The target was an SCP domain-containing protein from Kangiella.

Target sequence: MVQAAGNSENETTEQYYEGCGLNKKSRALAKLIREDQDQLRKSLSCSSLLSKIAQKKAEEMAEAGKVTHYGVWGSPNERLIKEGYRLDIPEDAVGSNYVEAVQGGEGIPETVLDRFKNSYQHRVHLFGEHDFFLAQDQMGVGYAYNWESPHVDYWVVYIAREKASAENTKADEK

Starting minibinder sequence: NTLEARIIIEALRSIFKRNGKSQEEFEAALKEYFGITLDDVDDEDVSPEKLKNVTPEGILKVIKAAQ

Predicted structure:
Amino acid sequence: MVQAAGNSENETTEQYYEGCGLNKKSRALAKLIREDQDQLRKSLSCSSLLSKIAQKKAEEMAEAGKVTHYGVWGSPNERLIKEGYRLDIPEDAVGSNYVEAVQGGEGIPETVLDRFKNSYQHRVHLFGEHDFFLAQDQMGVGYAYNWESPHVDYWVVYIAREKASAENTKADEK
Amino acid sequence: NTLEARIIIEALRSIFKRNGKSQEEFEAALKEYFGITLDDVDDEDVSPEKLKNVTPEGILKVIKAAQ
């Protein structure tokens, strides 16, 4: 007898979110964002590369004591591209931010999410309230702690879309 | 529920930080007056029993320790 349950048991919840962040707090926030009832994306998967980049960014912010989108790497879009993420954005948008939400000063993931939801631009990005953001289907989260810094807790969320595989470019040639 | 207690503890952390106290001083106050660690505060699954001493009286003692 074959159950009609589909194939949803490929990963446990803990295994699924292991790829969304390198520490417990990052994974907790990733879960809250994906599972929130206001999340419009039907598919939002973890990216280990985005998680590594997010963690590195969070550690940089904690060391510098600054919550900021820009730095020595340039824009958030530029940072993802330089770190090897095949970012799917318009070519003229490289100097902009379509991918990064940052926050500092809150250490409890539920509170962090509530602050993001009370910020219009963060909410539109993180919950896919525009077709461009809705199409972004990969996530990674970073979290760093530094008591000596002004904000103590530093959070980075990436939600982005990866370019199609190069194999999809085998078009006809004449 | 434990979320309210965890939020209160984070507010207490802010008072210690604002008054120039060290992380060790904050941790010592949590241990002495609430019997908990920072790991307990960060645990979303922490038992309400672990946070039972986060009471108005305990909070006032921690605030005084932050002065």
């Amino acid at each position: 007898m074959v159950q009609a349950a589909g194939n949803s048991e490929n990963e446990t919840t803990e295994q699924y979110y292991e790829g969304c962040g390198l520490n417990k707090k990052s994974r907790a926030l990733a879960k809250l964002i994906r599972e929130d009832q206001d999340q419009l994306r039907k598919s939002l998967s973890c990216s280990s590369l985005l998680s590594k980049i997010a963690q590195k960014k969070a550690e940089e912010m904690a060391e510098a004591g600054k919550v900021t989108h820009y730095g020595v790497w340039g824009s958030p879009n530029e940072r993802l591209i330089k770190e090897g993420y095949r970012l799917d954005i318009p070519e003229d948008a490289v100097g902009s931010n379509y991918v990064e939400a940052v926050q500092g000063g809150e250490g409890i993931p539920e509170t962090v999410l509530d602050r993001f939801k009370n910020s219009y631009q963060h909410r539109v990005h993180l919950f896919g309230e525009h077709d461009f953001f809705l199409a972004q289907d990969q996530m990674g989260v970073g979290y760093a702690y530094n008591w000596e810094s002004p904000h103590v807790d530093y959070w980075v969320v990436y939600i982005a879309r990866e370019k199609a595989s190069a194999e999809n470019t085998k078009a006809d040639e004449k | 529920n434990t979320l309210e207690a965890r939020i209160i503890i984070e507010a207490l952390r802010s008072i210690f930080k604002r008054n120039g106290k060290s992380q060790e001083e904050f941790e010592a106050a949590l241990k002495e007056y609430f019997g908990i660690t920072l790991d307990d505060v960060d645990d979303e699954d922490v038992s309400p029993e672990k946070l039972k001493n986060v009471t108005p009286e305990g909070i006032l003692k921690v605030i005084k320790a932050a002065q």

All structures and outcomes described here were computed, and none was measured by experiment.

The p.Arg13Lys variant was predicted to associate with the target more readily than the starting design, which served as the initial baseline. In the binder's first helix, Arg13 had formed a salt bridge with target Asp153 and rested against target Trp147 and Val152. Lysine kept the bridge and the Trp147 contact but lost Val152. Meanwhile, binder Phe16 came into contact with Trp147, and binder Glu10 no longer sat close to the like charge of target Glu106. The smaller cationic group may have let its neighbours settle more favorably. This variant became the baseline.

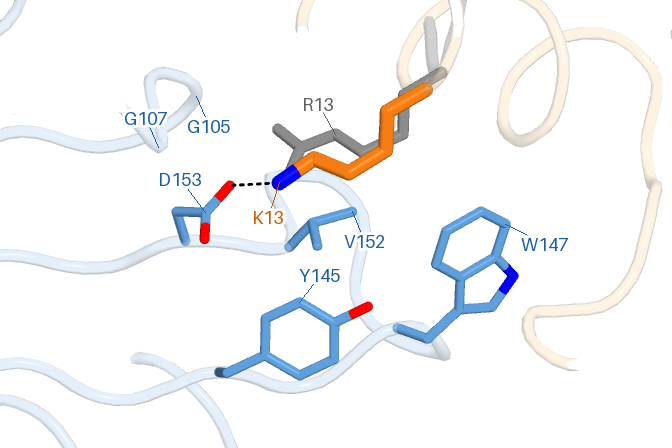
The p.Arg13Lys substitution, with the old side chain in gray, the new one in orange, and target residues including Trp147, Val152 and Asp153 in blue. Throughout, dashed lines are the polar contacts of just the one model drawn; the text follows the consensus of the predictions, so the two can differ.

Taken alone, p.Lys17Glu gave a variant expected to bind far less tightly than the baseline. Lys17, a turn further along the first helix, had hydrogen-bonded to the backbone of target Trp147 and Ser149 while lying against Trp147 and Val152. With glutamate, the binder could not be placed reliably on the target. A carboxylate cannot donate hydrogen bonds as lysine does, and its charge probably suited this loop poorly.

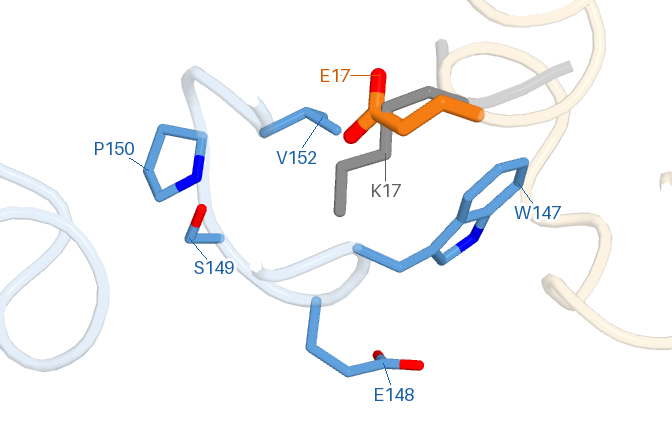
The p.Lys17Glu substitution beside target Trp147, Glu148, Ser149, Pro150 and Val152.

The p.Phe26Tyr variant was classed as affinity-neutral in the predictions. Phe26, in the binder's second helix, had leaned on target Trp147, and tyrosine did the same. The shared aromatic ring apparently supplied the contact, with no new partner for the added hydroxyl. The baseline kept phenylalanine.

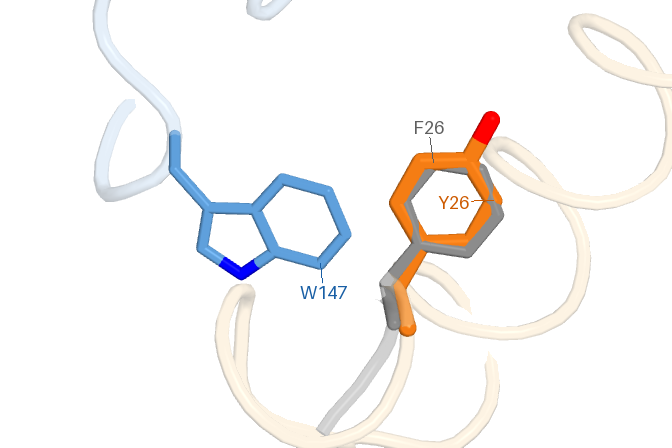
The p.Phe26Tyr substitution beside target Trp147.

For p.Lys17Phe, the computed verdict was an impaired binder. Phenylalanine preserved the packing against target Trp147 and Val152 and extended it to Pro150, while binder Glu44 gained contact with target Ala28. However, the hydrogen bonds to the target backbone disappeared. Extra nonpolar contact seemed an inadequate exchange for those bonds, and Lys17 stayed.

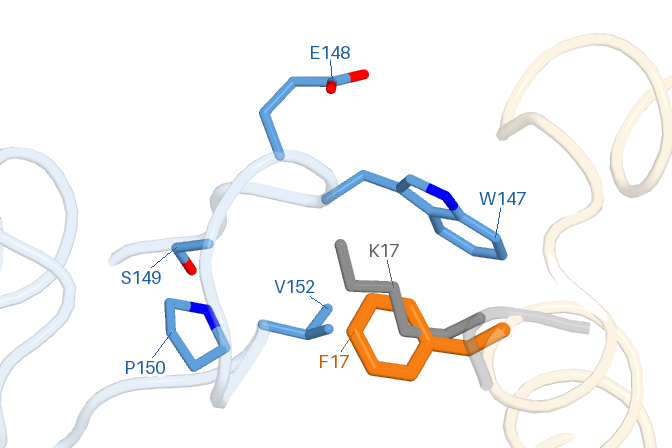
The p.Lys17Phe substitution with the target loop containing Trp147, Ser149, Pro150 and Val152.

The p.Gln23Phe variant was modelled as associating less readily than the baseline. From the binder's second helix, Gln23 had touched target Tyr145 and Trp147 and made a hydrogen bond to Tyr145. Phenylalanine met both aromatic residues but could not make that bond. Even beside an aromatic surface, the polar amide appeared to be worth more than another ring, and it was retained.

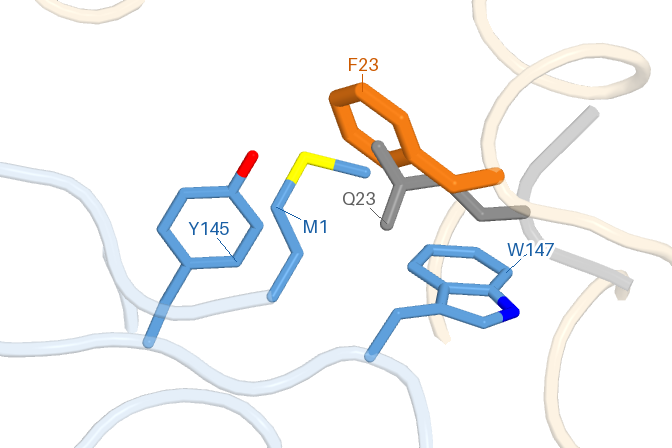
The p.Gln23Phe substitution with target Met1, Tyr145 and Trp147.

On its own, p.Lys17Ser was predicted to make binding less tight than in the baseline. No dependable bound arrangement emerged, so the new contacts could not be read. Serine can donate a hydrogen bond, but it was probably too short to reach the target backbone or cover Trp147 and Val152 as lysine had. Together with the glutamate and phenylalanine results, this suggested that the position needed both reach and a donor group.

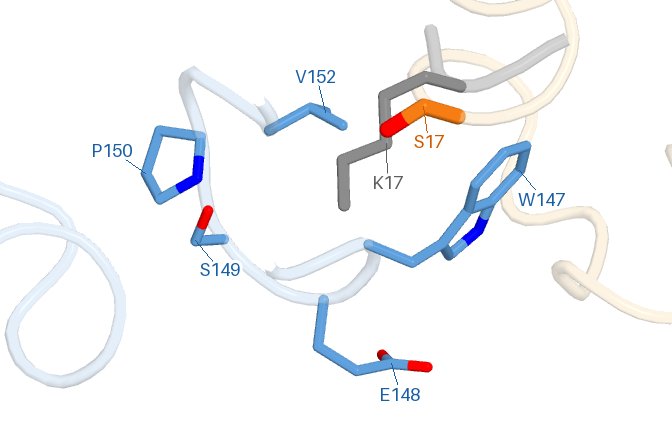
The p.Lys17Ser substitution near target Trp147, Ser149 and Val152.

The predictions classed p.Asp42Tyr as strongly affinity-reducing. Asp42, in the binder's third helix, had nestled against target Lys25 and formed a salt bridge with it. The tyrosine variant had no well-defined position on the target. Loss of the charge, the bulk of the ring, or both could have been responsible, and the substitution was dropped.

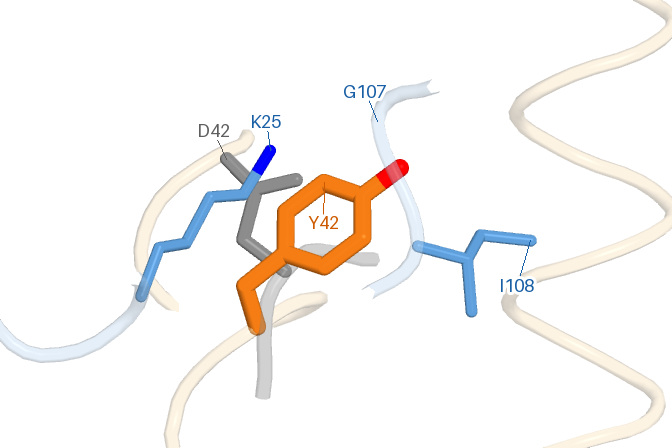
The p.Asp42Tyr substitution with target Lys25, Gly107 and Ile108.

The verdict on p.Asp42Glu was a predicted impairment relative to the baseline. Glutamate maintained both the packing and the salt bridge with target Lys25, so the contacts did not explain the decline. Its longer, more flexible side chain may have been costlier to hold in place. Negative charge alone seemed insufficient, and Asp42 remained.

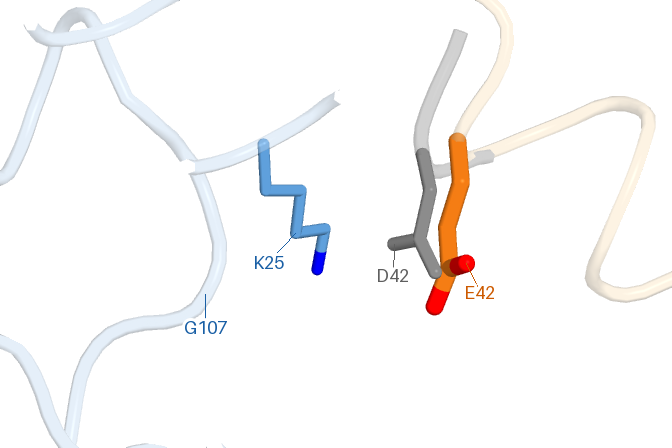
The p.Asp42Glu substitution with target Lys25 and Gly107.

The p.Phe16Met variant was expected to engage the target less readily than the baseline. Phe16, in the binder's first helix, had rested on target Trp147, whereas methionine found no lasting partner on the target. Binder Ile7 picked up a contact with target Ile108, but binder Gln23 lost its hydrogen bond to target Tyr145. The rigid ring may have helped organize the surrounding interface, and the baseline kept it.

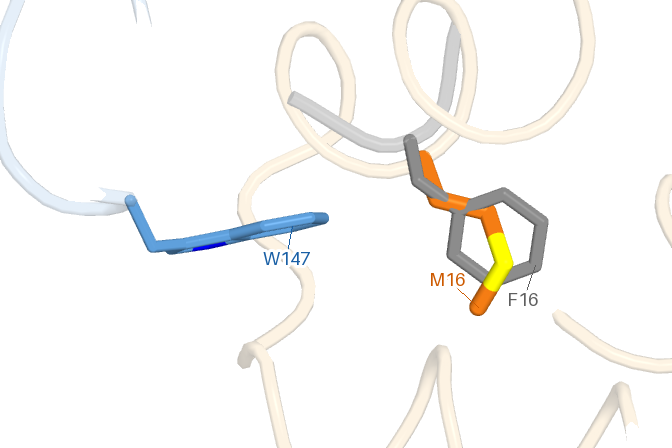
The p.Phe16Met substitution near target Trp147.

Considered by itself, p.Lys21Phe yielded a variant computed to bind less tightly than the baseline. This binder loop residue hydrogen-bonded to target Trp147 through its own backbone, and that bond survived. The differences lay elsewhere: binder Glu10 stopped packing against target Gly107 and approached the like charge of target Glu106, and binder Gln23 lost its bond to target Tyr145. A new contact between binder Ile7 and target Ile108 apparently did not compensate. The substitution, which may have altered how the binder sat, was not kept.

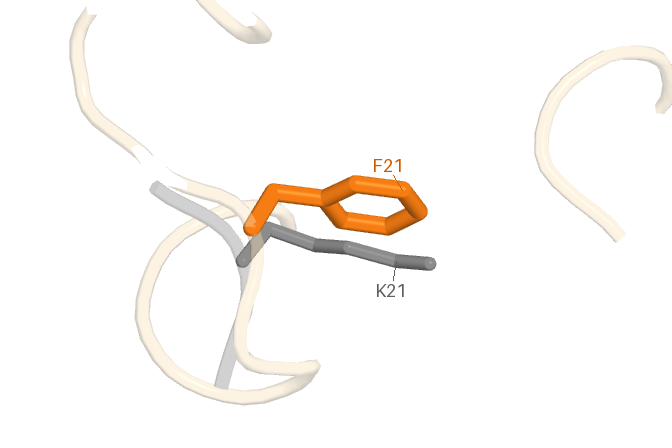
The p.Lys21Phe substitution, with no target residue near enough to be drawn.

The p.Glu10Ile variant was classified as sharply reducing predicted affinity. Glu10, in the binder's first helix, had hydrogen-bonded to the backbone of target Gly107 and fitted against Gly107 and Ile108, although it lay near the negative charge of target Asp153. With isoleucine, the geometry of the complex became uncertain. The hydrogen bond and fit probably mattered more than any relief from repulsion.

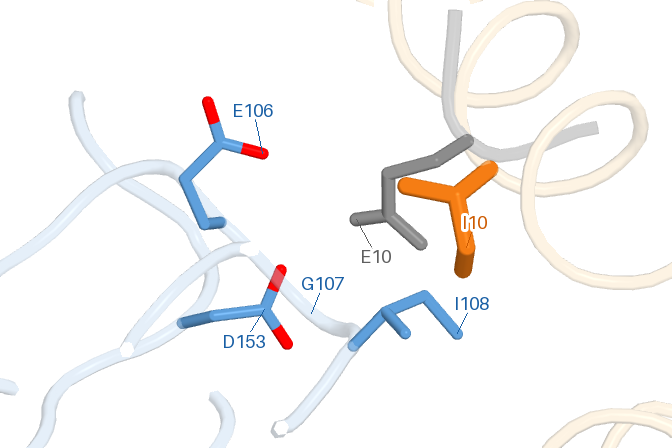
The p.Glu10Ile substitution with target Glu106, Gly107, Ile108 and Asp153.

For p.Glu10Pro, the modelled verdict was a severely impaired binder. Again, no trustworthy placement was found. Like isoleucine, proline could not reproduce glutamate's hydrogen bond to target Gly107, and it may also have distorted the helix. The isoleucine result suggested that helix disruption need not have been the whole explanation. Glu10 stayed in the baseline.

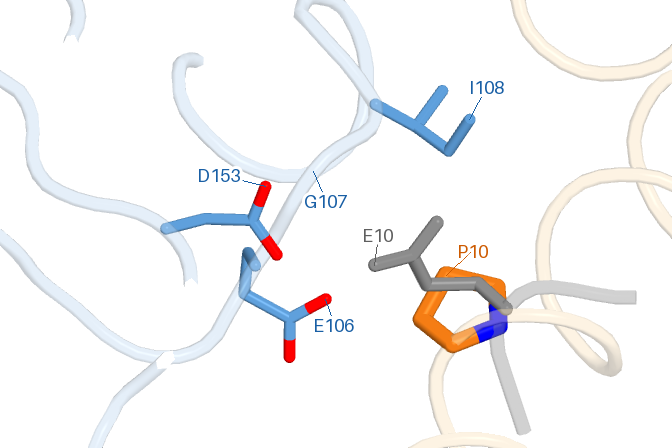
The p.Glu10Pro substitution beside target Glu106, Gly107, Ile108 and Asp153.

The p.Arg6Asn variant was predicted to associate less readily than the baseline. Arg6, early in the binder's first helix, had formed a salt bridge with target Glu110. The variant's binding mode was unresolved, but a short, neutral asparagine could not have supplied that charge pair, which plausibly accounted for the decline. Arginine was retained.

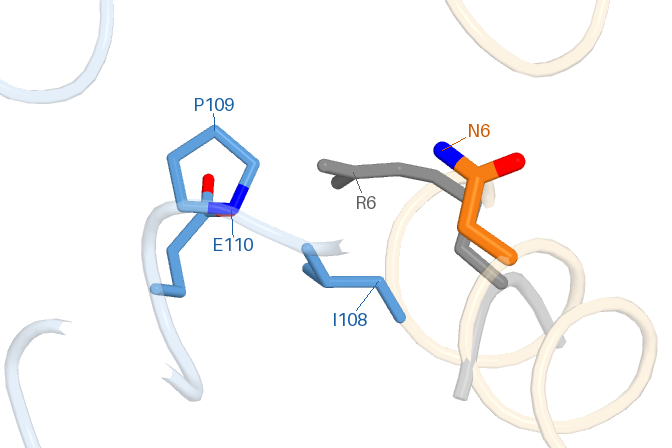
The p.Arg6Asn substitution with target Ile108, Pro109 and Glu110.

Taken alone, p.Glu44Pro produced a variant expected to bind far more tightly than the baseline. Glu44, in a binder loop, had only grazed target Lys24, Ala28 and Glu110. Proline sat against Lys24, Lys25 and Ala28 on a target helix. Its compact nonpolar ring probably suited the alanine and the hydrocarbon portions of the lysines, and it may also have stiffened the loop. Removing a negative charge near Glu110 could have helped as well. Although binder Lys13 now lay near the like charge of target Lys25, this variant became the baseline, with p.Arg13Lys carried along.

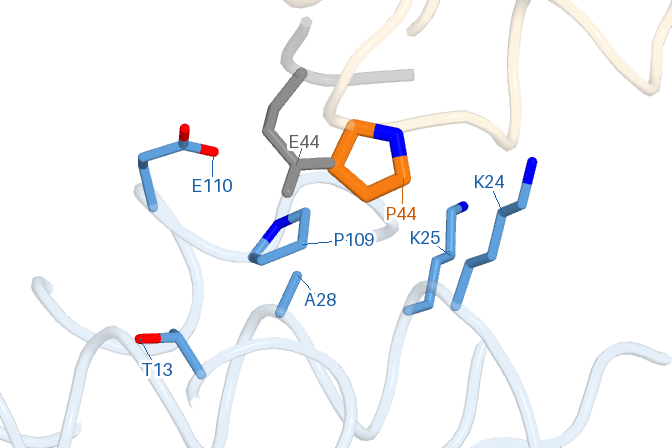
The p.Glu44Pro substitution with target residues including Lys24, Lys25, Ala28 and Glu110.

The p.Ser14Lys variant was classed as affinity-enhancing in the predictions. Ser14, in the binder's first helix, had made no consistent contact with the target. The longer lysine reached target Glu106 and formed a salt bridge, which apparently outweighed its proximity to the positive charge of target Arg115. This substitution joined p.Arg13Lys and p.Glu44Pro in the baseline.

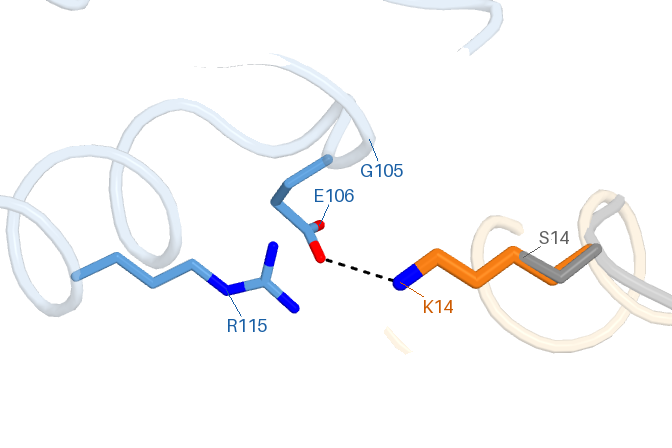
The p.Ser14Lys substitution with target Gly105, Glu106 and Arg115.

For p.Gln23Asn, the computed verdict was a binder roughly equivalent to the baseline. The shorter amide preserved the hydrogen bond to target Tyr145 and the contacts with Tyr145 and Trp147, although binder Pro44 lost its packing against target Lys24 and Lys25. Set beside the phenylalanine result, this suggested that hydrogen bonding mattered more than exact length at position 23. The baseline kept glutamine.

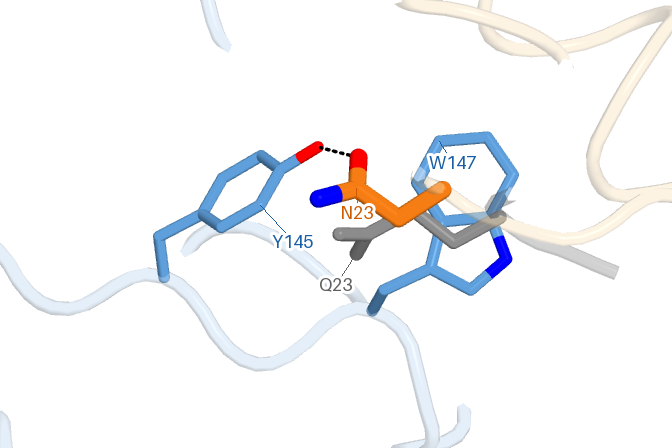
The p.Gln23Asn substitution with target Tyr145 and Trp147.

The best design overall combined p.Arg13Lys, p.Ser14Lys and p.Glu44Pro. It was predicted to bind far better than the starting design, and its interface was modelled with confidence.

Final minibinder sequence: NTLEARIIIEALKKIFKRNGKSQEEFEAALKEYFGITLDDVDDPDVSPEKLKNVTPEGILKVIKAAQ

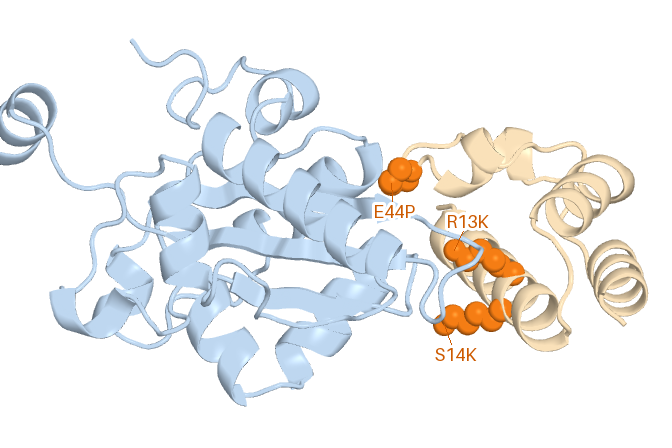
The whole final complex, with the target in pale blue, the binder in pale orange, and side chains that differ from the start as orange spheres.

The predictions favored a binder that surrounded target Trp147 while making hydrogen bonds around it. On the binder, that meant phenylalanine at position 16, either phenylalanine or tyrosine at 26, a long donor such as lysine at 17, and an amide at 23 to bond with target Tyr145. Along the first helix, they favored Arg6 opposite target Glu110, Glu10 against the backbone of target Gly107, and Lys13 and Lys14 paired with target Asp153 and Glu106, respectively. At the target helix bearing Lys24, Lys25 and Ala28, they favored a short acidic side chain at binder position 42 and proline at 44. Binder Leu3 and Asp43 also contacted the target but were never varied.

The predictions disfavored trading hydrogen-bonding or salt-bridging side chains for hydrophobic bulk, shortening binder Arg6 or Lys17 to small neutral residues, reversing the charge at 17, and placing proline at helical position 10. Methionine at 16, phenylalanine at 21 and even glutamate at 42 also fared worse. The predicted gains came from a conservative exchange that preserved a salt bridge and from giving scarcely engaged positions a side chain suited to the target surface beside them.